Scientist: The target is a reductase assembly protein from Archaeoglobus: MREHLKLFSLIFSYPDEDKLGKAIALAEGIGLTEIAQTLKQVDIEALQVEYTSLFISSHPSVPCPPYQSYFEEGSVYGKASLRAAELYSKYGLNYVYESEPPDHISVELEFLSMNPELLSDFRDWFLEFAKCVEEKSEIYATFARAFRKFLEKPSKVQS

The starting minibinder is: EFDKVFVYRMEFDPETKKLTVTIENMSAEDYELPEGFELIEDEPGRTVYRKEDENGNITYVAFR

A model of the two together, with the target as the first chain:
């Protein structure tokens, strides 16, 4: 579970060579062979262009804004961003973000890789995000499908 | 009355394109809410205010 969450945190972060290498190693280590092969074959510049168009800046609008506040409220920097910051502070993480707010999916996935018991609090919007990406991007569809399948495979606990 | 205040600031520098997020926890008796804040959540044990300034910077203040 922790390694899966870390892998998806890297995948949904702005790609660079270091993150790509770490993601390949993680995917191989947890048996996600299709993901590892896709990451090895991808042109990093094409991946960066697609990341930008899918998640950062596109006309007429960003297709899949990777922020919890967007999916819950329809706006970036909303109440979900505050709640994520409060949660991290409760866990002793005095996070100073220089590029992404606390409710960016990659930041939440990184936090959850250290606190995986909290995944159920985020699962619903993660599923919505994964479905958006799977529908809107050919390059990212493989990653989003794997993420959706991971989210749909719970520990069976109903609590 | 509330015991604690959580202050969350989000500042965007349009020249550097850099986002800075800062977080402060303090006693409610040490904090005085500035002017210009709008109440956005009011529940038993939790009250949240928000302000967006002329530069697009956002501040949340949560009392608990």
């Amino acid at each position: 579970m922790r390694e899966h969450l870390k892998l998806f945190s890297l995948i949904f972060s702005y790609p660079d060579e270091d993150k790509l290498g770490k993601a390949i190693a993680l995917a191989e280590g947890i048996g996600l062979t299709e993901i590892a092969q896709t990451l090895k074959q991808v042109d990093i510049e094409a991946l960066q262009v697609e990341y930008t168009s899918l998640f950062i800046s596109s006309h007429p609008s960003v297709p899949c804004p990777p922020y919890q506040s967007y999916f819950e409220e329809g706006s970036v920097y909303g109440k979900a961003s505050l709640r994520a910051a409060e949660l991290y502070s409760k866990y002793g993480l005095n996070y100073v973000y220089e590029s992404e707010p606390p409710d960016h999916i990659s930041v939440e996935l990184e936090f959850l890789s250290m606190n995986p018991e909290l995944l159920s609090d985020f699962r619903d919007w993660f599923l919505e995000f994964a479905k958006c990406v799977e529908e809107k991007s050919e390059i990212y569809a493989t990653f989003a499908r794997a993420f959706r399948k991971f989210l749909e495979k719970p520990s069976k606990v109903q609590s | 009355e509330f015991d604690k205040v959580f202050v969350y600031r989000m500042e965007f520098d349009p020249e550097t394109k850099k986002l800075t997020v800062t977080i402060e926890n303090m006693s409610a008796e040490d904090y005085e809410l500035p002017e210009g804040f709008e109440l956005i959540e009011d529940e038993p044990g939790r009250t949240v205010y928000r302000k967006e300034d002329e530069n697009g910077n956002i501040t949340y203040v949560a009392f608990r």

Colleague: All structures and binding effects here are computed, and it would take experiments to confirm them.

Scientist: What does Y to K at binder position 60 do?

Colleague: Predicted binding is greatly reduced. On strand 5, Y60 hydrogen-bonds to the backbone of target Y77 and G78 and rests against G78 and L82. Flexible, charged lysine probably replaces that ring poorly, though it cannot be placed reliably.

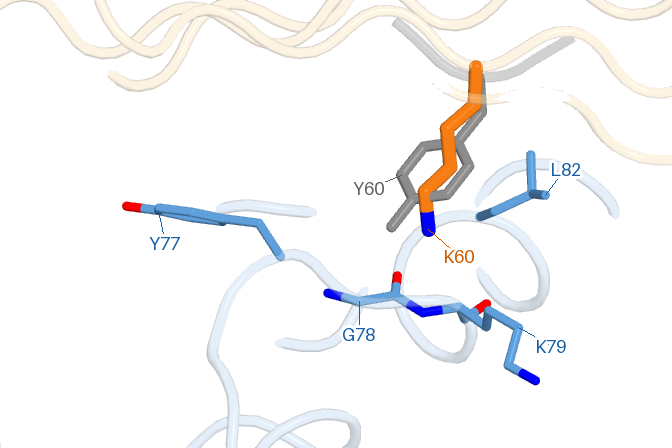
Y (gray) to K (orange) at position 60, overlaid on the parent's pose, with target Y77, G78, K79 and L82 in blue. The close-ups each come from a single predicted structure, whose polar contacts are dashed; the description keeps to bonds found in a majority of the models.

Scientist: How about K to R at position 18, I to W at 40, R to P at 46 and Y to M at 60?

Colleague: This candidate's predicted binding is sharply reduced. In the parent, K18 touches target E98, I40 touches target K79, and R46 forms a salt bridge with target E86. Proline removes that charge and may distort strand 4, but no mutation can be blamed individually.

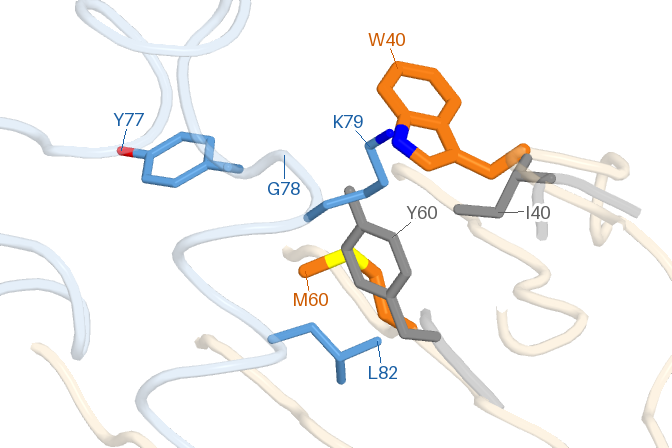
Y to M at position 60 and I to W at 40, with target Y77, K79 and L82.

Scientist: And F to H at position 6?

Colleague: That reduces predicted binding. F6, on strand 1, lies along the target helix at L82, A85, E86 and S89. Smaller, more polar histidine may cover this surface less well.

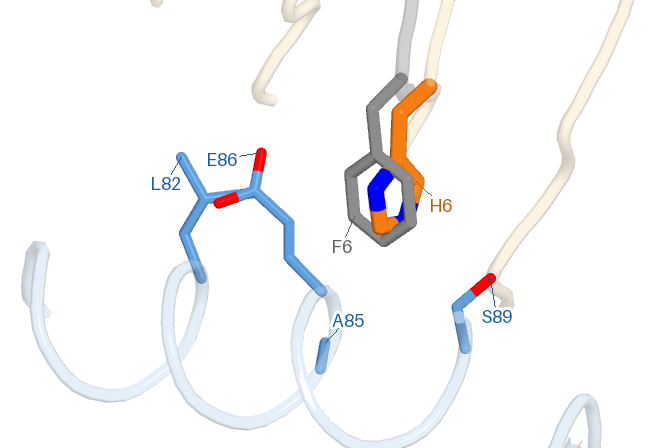
F to H at position 6, with target L82, A85, E86 and S89.

Scientist: What about Y to G at position 8?

Colleague: Predicted binding is much reduced. Y8, also on strand 1, hydrogen-bonds to target S81 and nestles against S81, L82, A85 and P102. Glycine presumably leaves that space empty and loosens the strand.

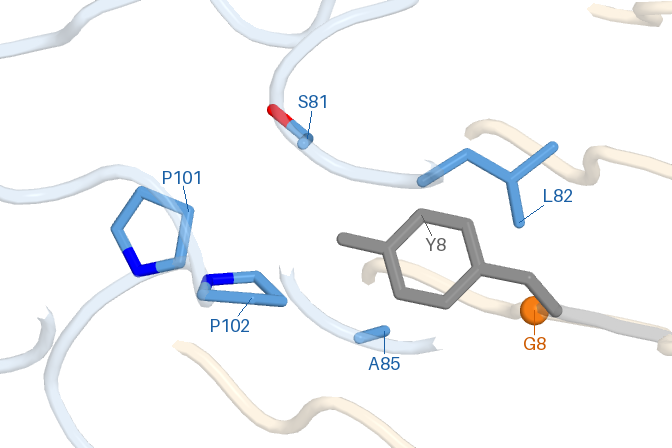
Y to G at position 8, with target S81, L82, A85 and P102.

Scientist: Suppose we combine Y to Q at position 8, L to A at 19 and R to L at 46?

Colleague: The result is greatly reduced predicted binding. The binder loses a ring, shortens the side chain touching target E100 and P101, and gives up a charge paired with target E86. Any of these could matter.

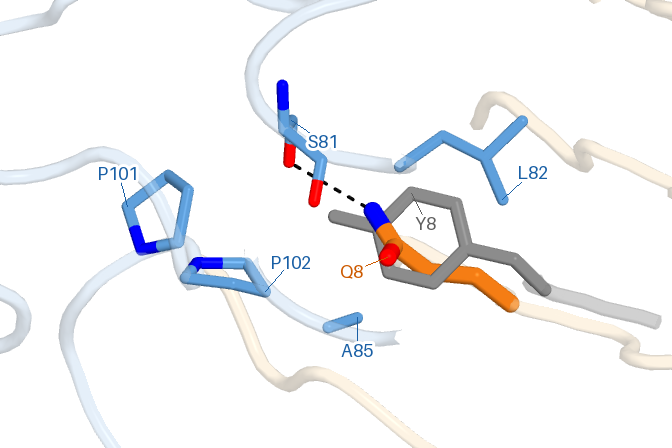
Y to Q at position 8, with target S81, L82, A85 and P102.

Scientist: What happens with S to E at position 27?

Colleague: Predicted binding is essentially unchanged. Neither side chain at this strand 2 position makes steady contact with the target. Binder Y60 stops packing against target G78 at no evident cost. The starting design remains the parent.

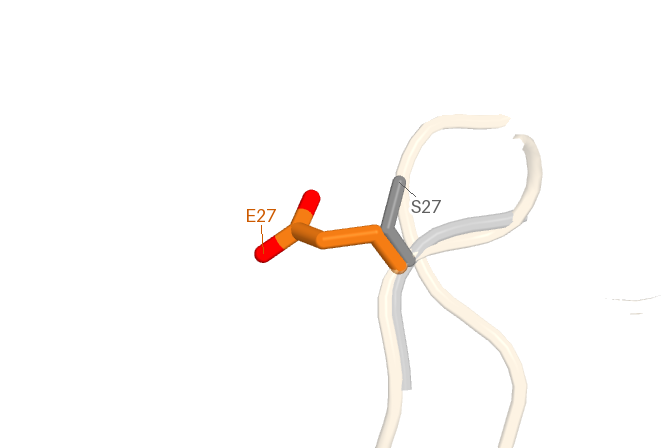
S to E at position 27, with no target residue near enough to draw.

Scientist: And Y to S at position 8, N to L at 25, I to R at 40 and A to S at 62?

Colleague: Together they strongly reduce predicted binding. Besides the loss of the Y8 ring, leucine cannot reproduce N25's hydrogen bond to target S89, and arginine might repel target K79. Binder A62 only grazes the target in the parent. The new contacts are uncertain.

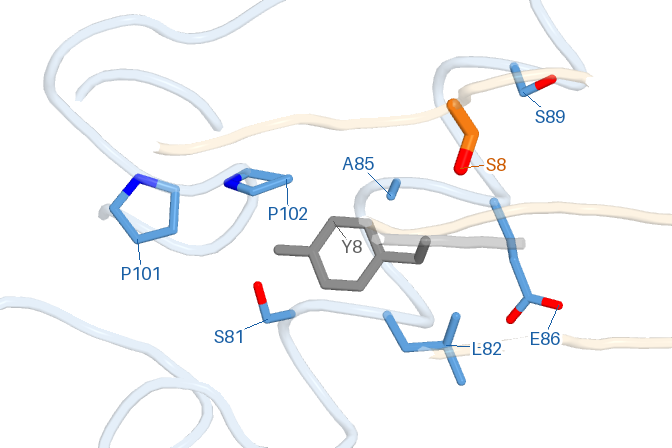
Y to S at position 8, overlaid on the parent's pose, with target S81, L82, A85 and P102.

Scientist: How does L to F at position 19 fare with E to Y at 41 and Y to I at 60?

Colleague: Predicted binding is heavily reduced. Position 19 grows bulkier beside target E100 and P101, while position 60 loses its ring and hydroxyl. Binder E41 hardly reaches target K79, but its replacement could still contribute.

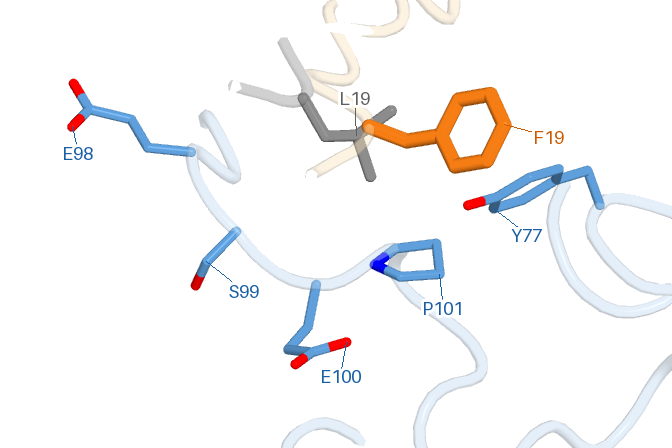
L to F at position 19, overlaid on the parent's pose, with target Y77, E100 and P101.

Scientist: What about Y to Q at position 60?

Colleague: Predicted binding is reduced, though less than with lysine. Glutamine can form hydrogen bonds, so the missing feature may be a broad ring against target G78 and L82.

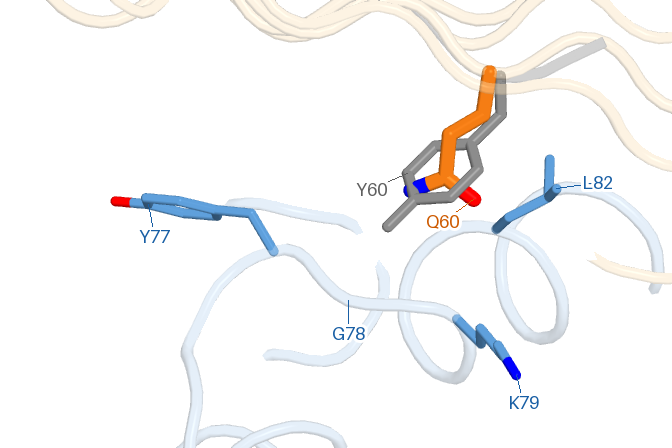
Y to Q at position 60, with target Y77, G78, K79 and L82.

Scientist: And Y to E at position 8?

Colleague: It greatly reduces predicted binding. A negative charge probably suits the nonpolar patch of target L82, A85 and P102 poorly, since burying a charge means stripping away its water.

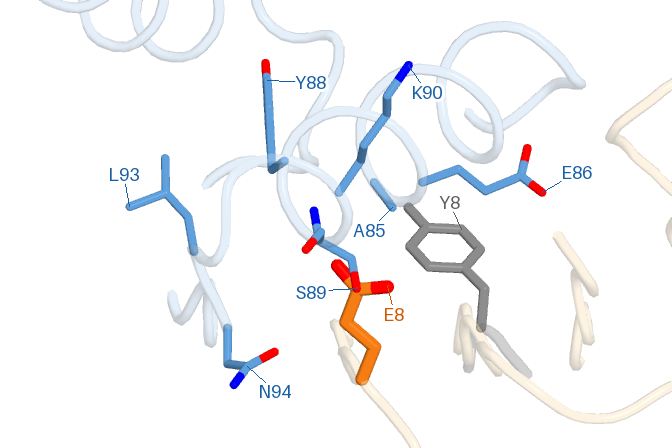
Y to E at position 8, overlaid on the parent's pose, with target A85, E86, Y88 and S89.

Scientist: What follows from F to S at position 6?

Colleague: Binding is predicted to be reduced. Serine is too short to span target L82 through S89. Taken with histidine, this suggests a need for a sizeable hydrophobic group.

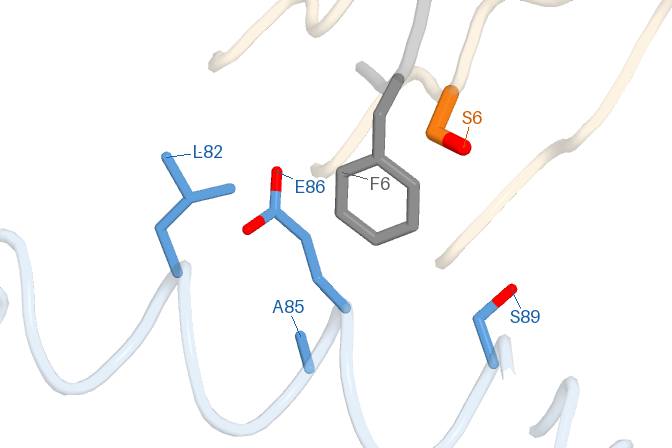
F to S at position 6, with target L82, A85, E86 and S89.

Scientist: Consider F to W at position 6, K to H at 18, L to I at 19 and Y to I at 60.

Colleague: Predicted binding is sharply reduced. Tryptophan may crowd the target helix, positions 18 and 19 change shape beside target E98, E100 and P101, and Y60's hydrogen bonds go. These effects cannot be separated.

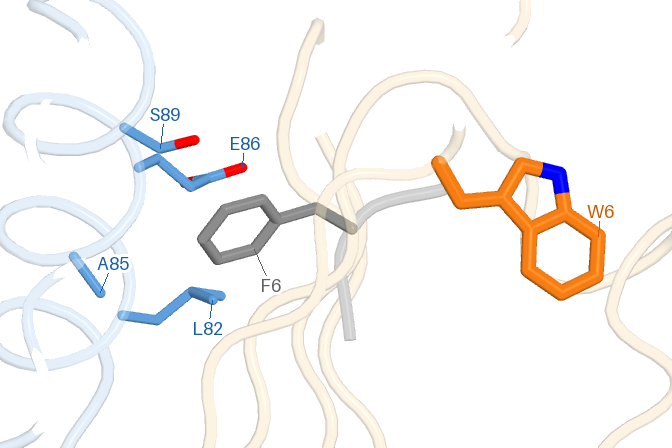
F to W at position 6, overlaid on the parent's pose, with target L82, A85, E86 and S89.

Scientist: What does Y to S at position 8 do alone?

Colleague: It is enough to reduce predicted binding greatly. Serine keeps a hydroxyl but lacks tyrosine's reach and bulk, which points to the value of covering target L82, A85 and P102.

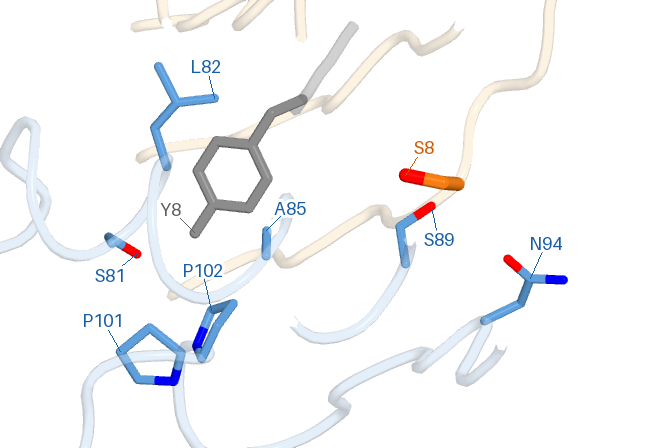
Y to S at position 8, overlaid on the parent's pose, with target S81, L82, A85 and P102.

Scientist: And K to Y at position 18, L to H at 19, T to Y at 20 and Y to H at 60?

Colleague: This candidate has much reduced predicted binding. Three neighbours on strand 2 change beside the target loop from Y97 to P101, and position 60 gets a smaller, more polar ring. With no dependable bound structure, the cause stays open.

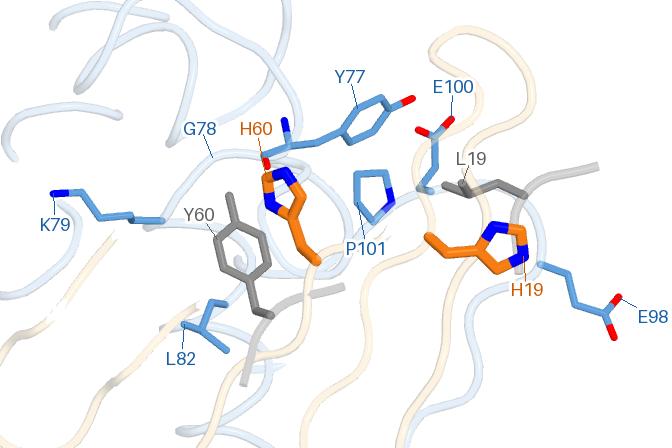
L to H at position 19 and Y to H at 60, overlaid on the parent's pose, with target Y77, L82, E100 and P101.

Scientist: What about L to H at position 19 alone?

Colleague: Predicted binding is greatly improved. Leucine leans on target E100 and P101, whereas histidine lies against target Y77 and hydrogen-bonds to it. A polar ring offers both packing and bonding, which likely explains the gain. The previous candidate's loss therefore seems to involve its other mutations. This becomes the parent.

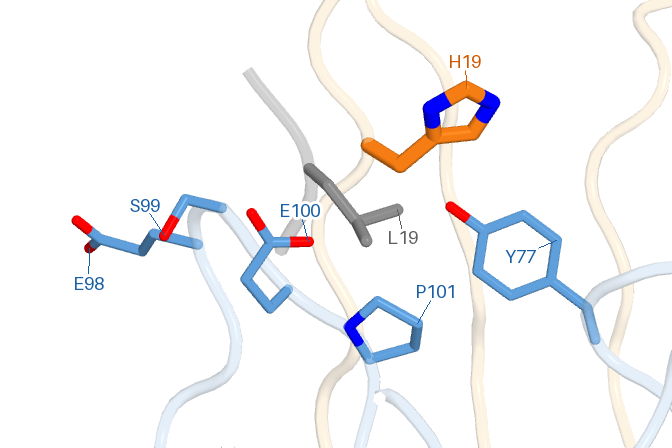
L to H at position 19, with target Y77, E98, E100 and P101.

Scientist: From there, what of M to D at position 10, H to Y at 19, T to F at 20 and A to F at 62?

Colleague: Predicted binding is strongly reduced, so the parent stays. Binder M10 and H19 both touch target Y77, and a charge and a larger ring may disrupt that arrangement. The phenylalanines add bulk where the parent only skims the target.

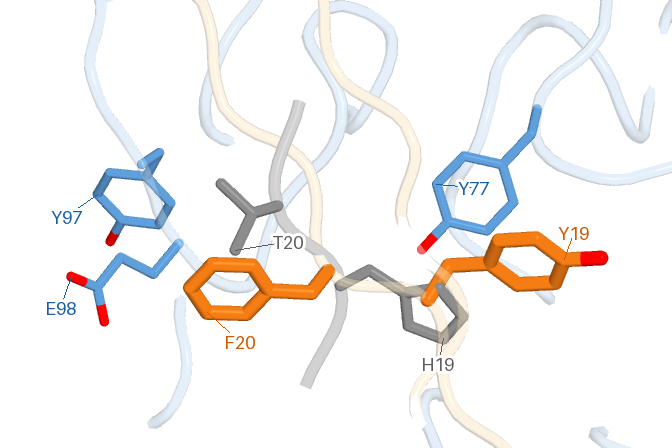
H to Y at position 19 and T to F at 20, with target Y77, Y97 and E98.

Scientist: And Y to L at position 8, I to V at 58 and Y to F at 60?

Colleague: They improve predicted binding, and all three carry forward. L8 loses the hydrogen bond to target S81 but still touches S81, L82, A85 and P102. F60 gives up the bond to target Y77's backbone while packing against Y77, G78, K79 and L82. Binder V58 settles against target Y77, and binder M10 gains contact with target S81. Hydrophobic fit apparently offsets the lost bonds, though each mutation's share is unknown.

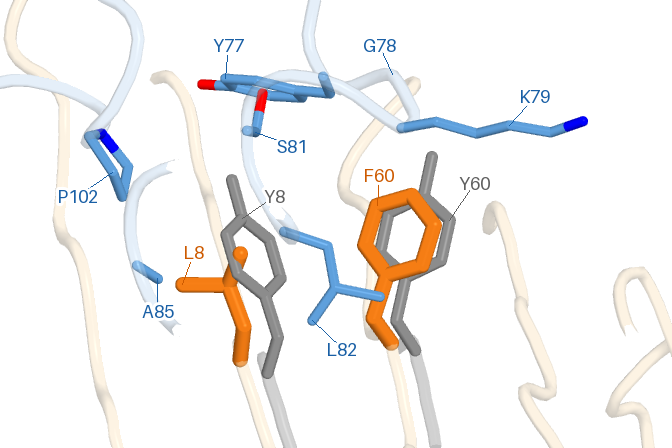
Y to L at position 8 and Y to F at 60, with target Y77, S81, L82 and A85.

Scientist: How about I to W at position 23, G to A at 56, F to Y at 60 and A to V at 62?

Colleague: Predicted binding is improved, and these mutations are kept. On strand 2, I23 touches only target Y95, while W23 spreads across A85, Y88, S89, N94 and Y95. Y60's restored hydroxyl bonds to the backbone of target Y77, G78 and K79. V62 now rests on target L82, and A56, like glycine, only brushes target Y77. Binder L8, I40 and V48 lose contact with target S81, K79 and L82, respectively. The gains plausibly outweigh those losses, but the credit belongs to the set.

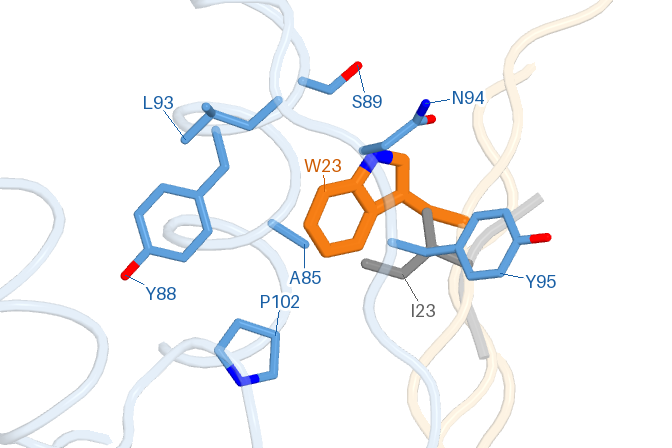
I to W at position 23, with target A85, Y88, S89, N94 and Y95.

Scientist: Which design is best overall?

Colleague: That last candidate, with predicted binding greatly improved over the start: EFDKVFVLRMEFDPETKKHTVTWENMSAEDYELPEGFELIEDEPGRTVYRKEDENANVTYVVFR

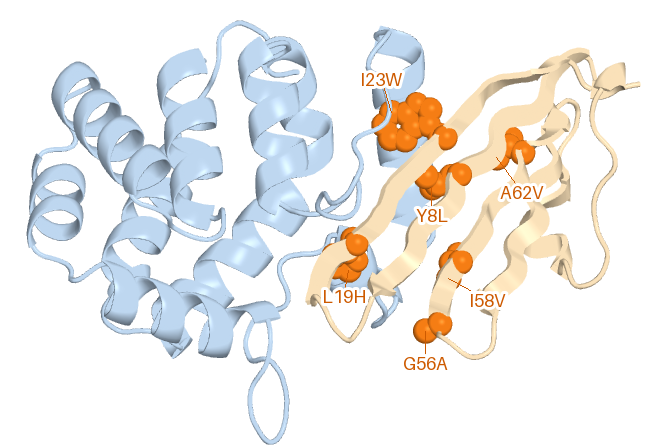
The final complex, with the target pale blue, the binder pale orange and side chains that differ from the start as orange spheres.

Scientist: So what does this target want from a binder?

Colleague: The predictions favor hydrophobic cover over target L82 and A85, from phenylalanine at binder position 6 and leucine or tyrosine at 8. Around target Y77, they favor histidine at 19, the only gain traced to one mutation, and tyrosine or phenylalanine at 60. Binder W23, V58 and V62 add packing, though their support comes only from combinations. The best design also keeps M10 against target Y77, bonds N25 to target S89, and pairs R46 and R64 with target E86. The predictions argue against small or strongly polar replacements at 6 and 8, and against trading the ring at 60 for a flexible polar or charged side chain.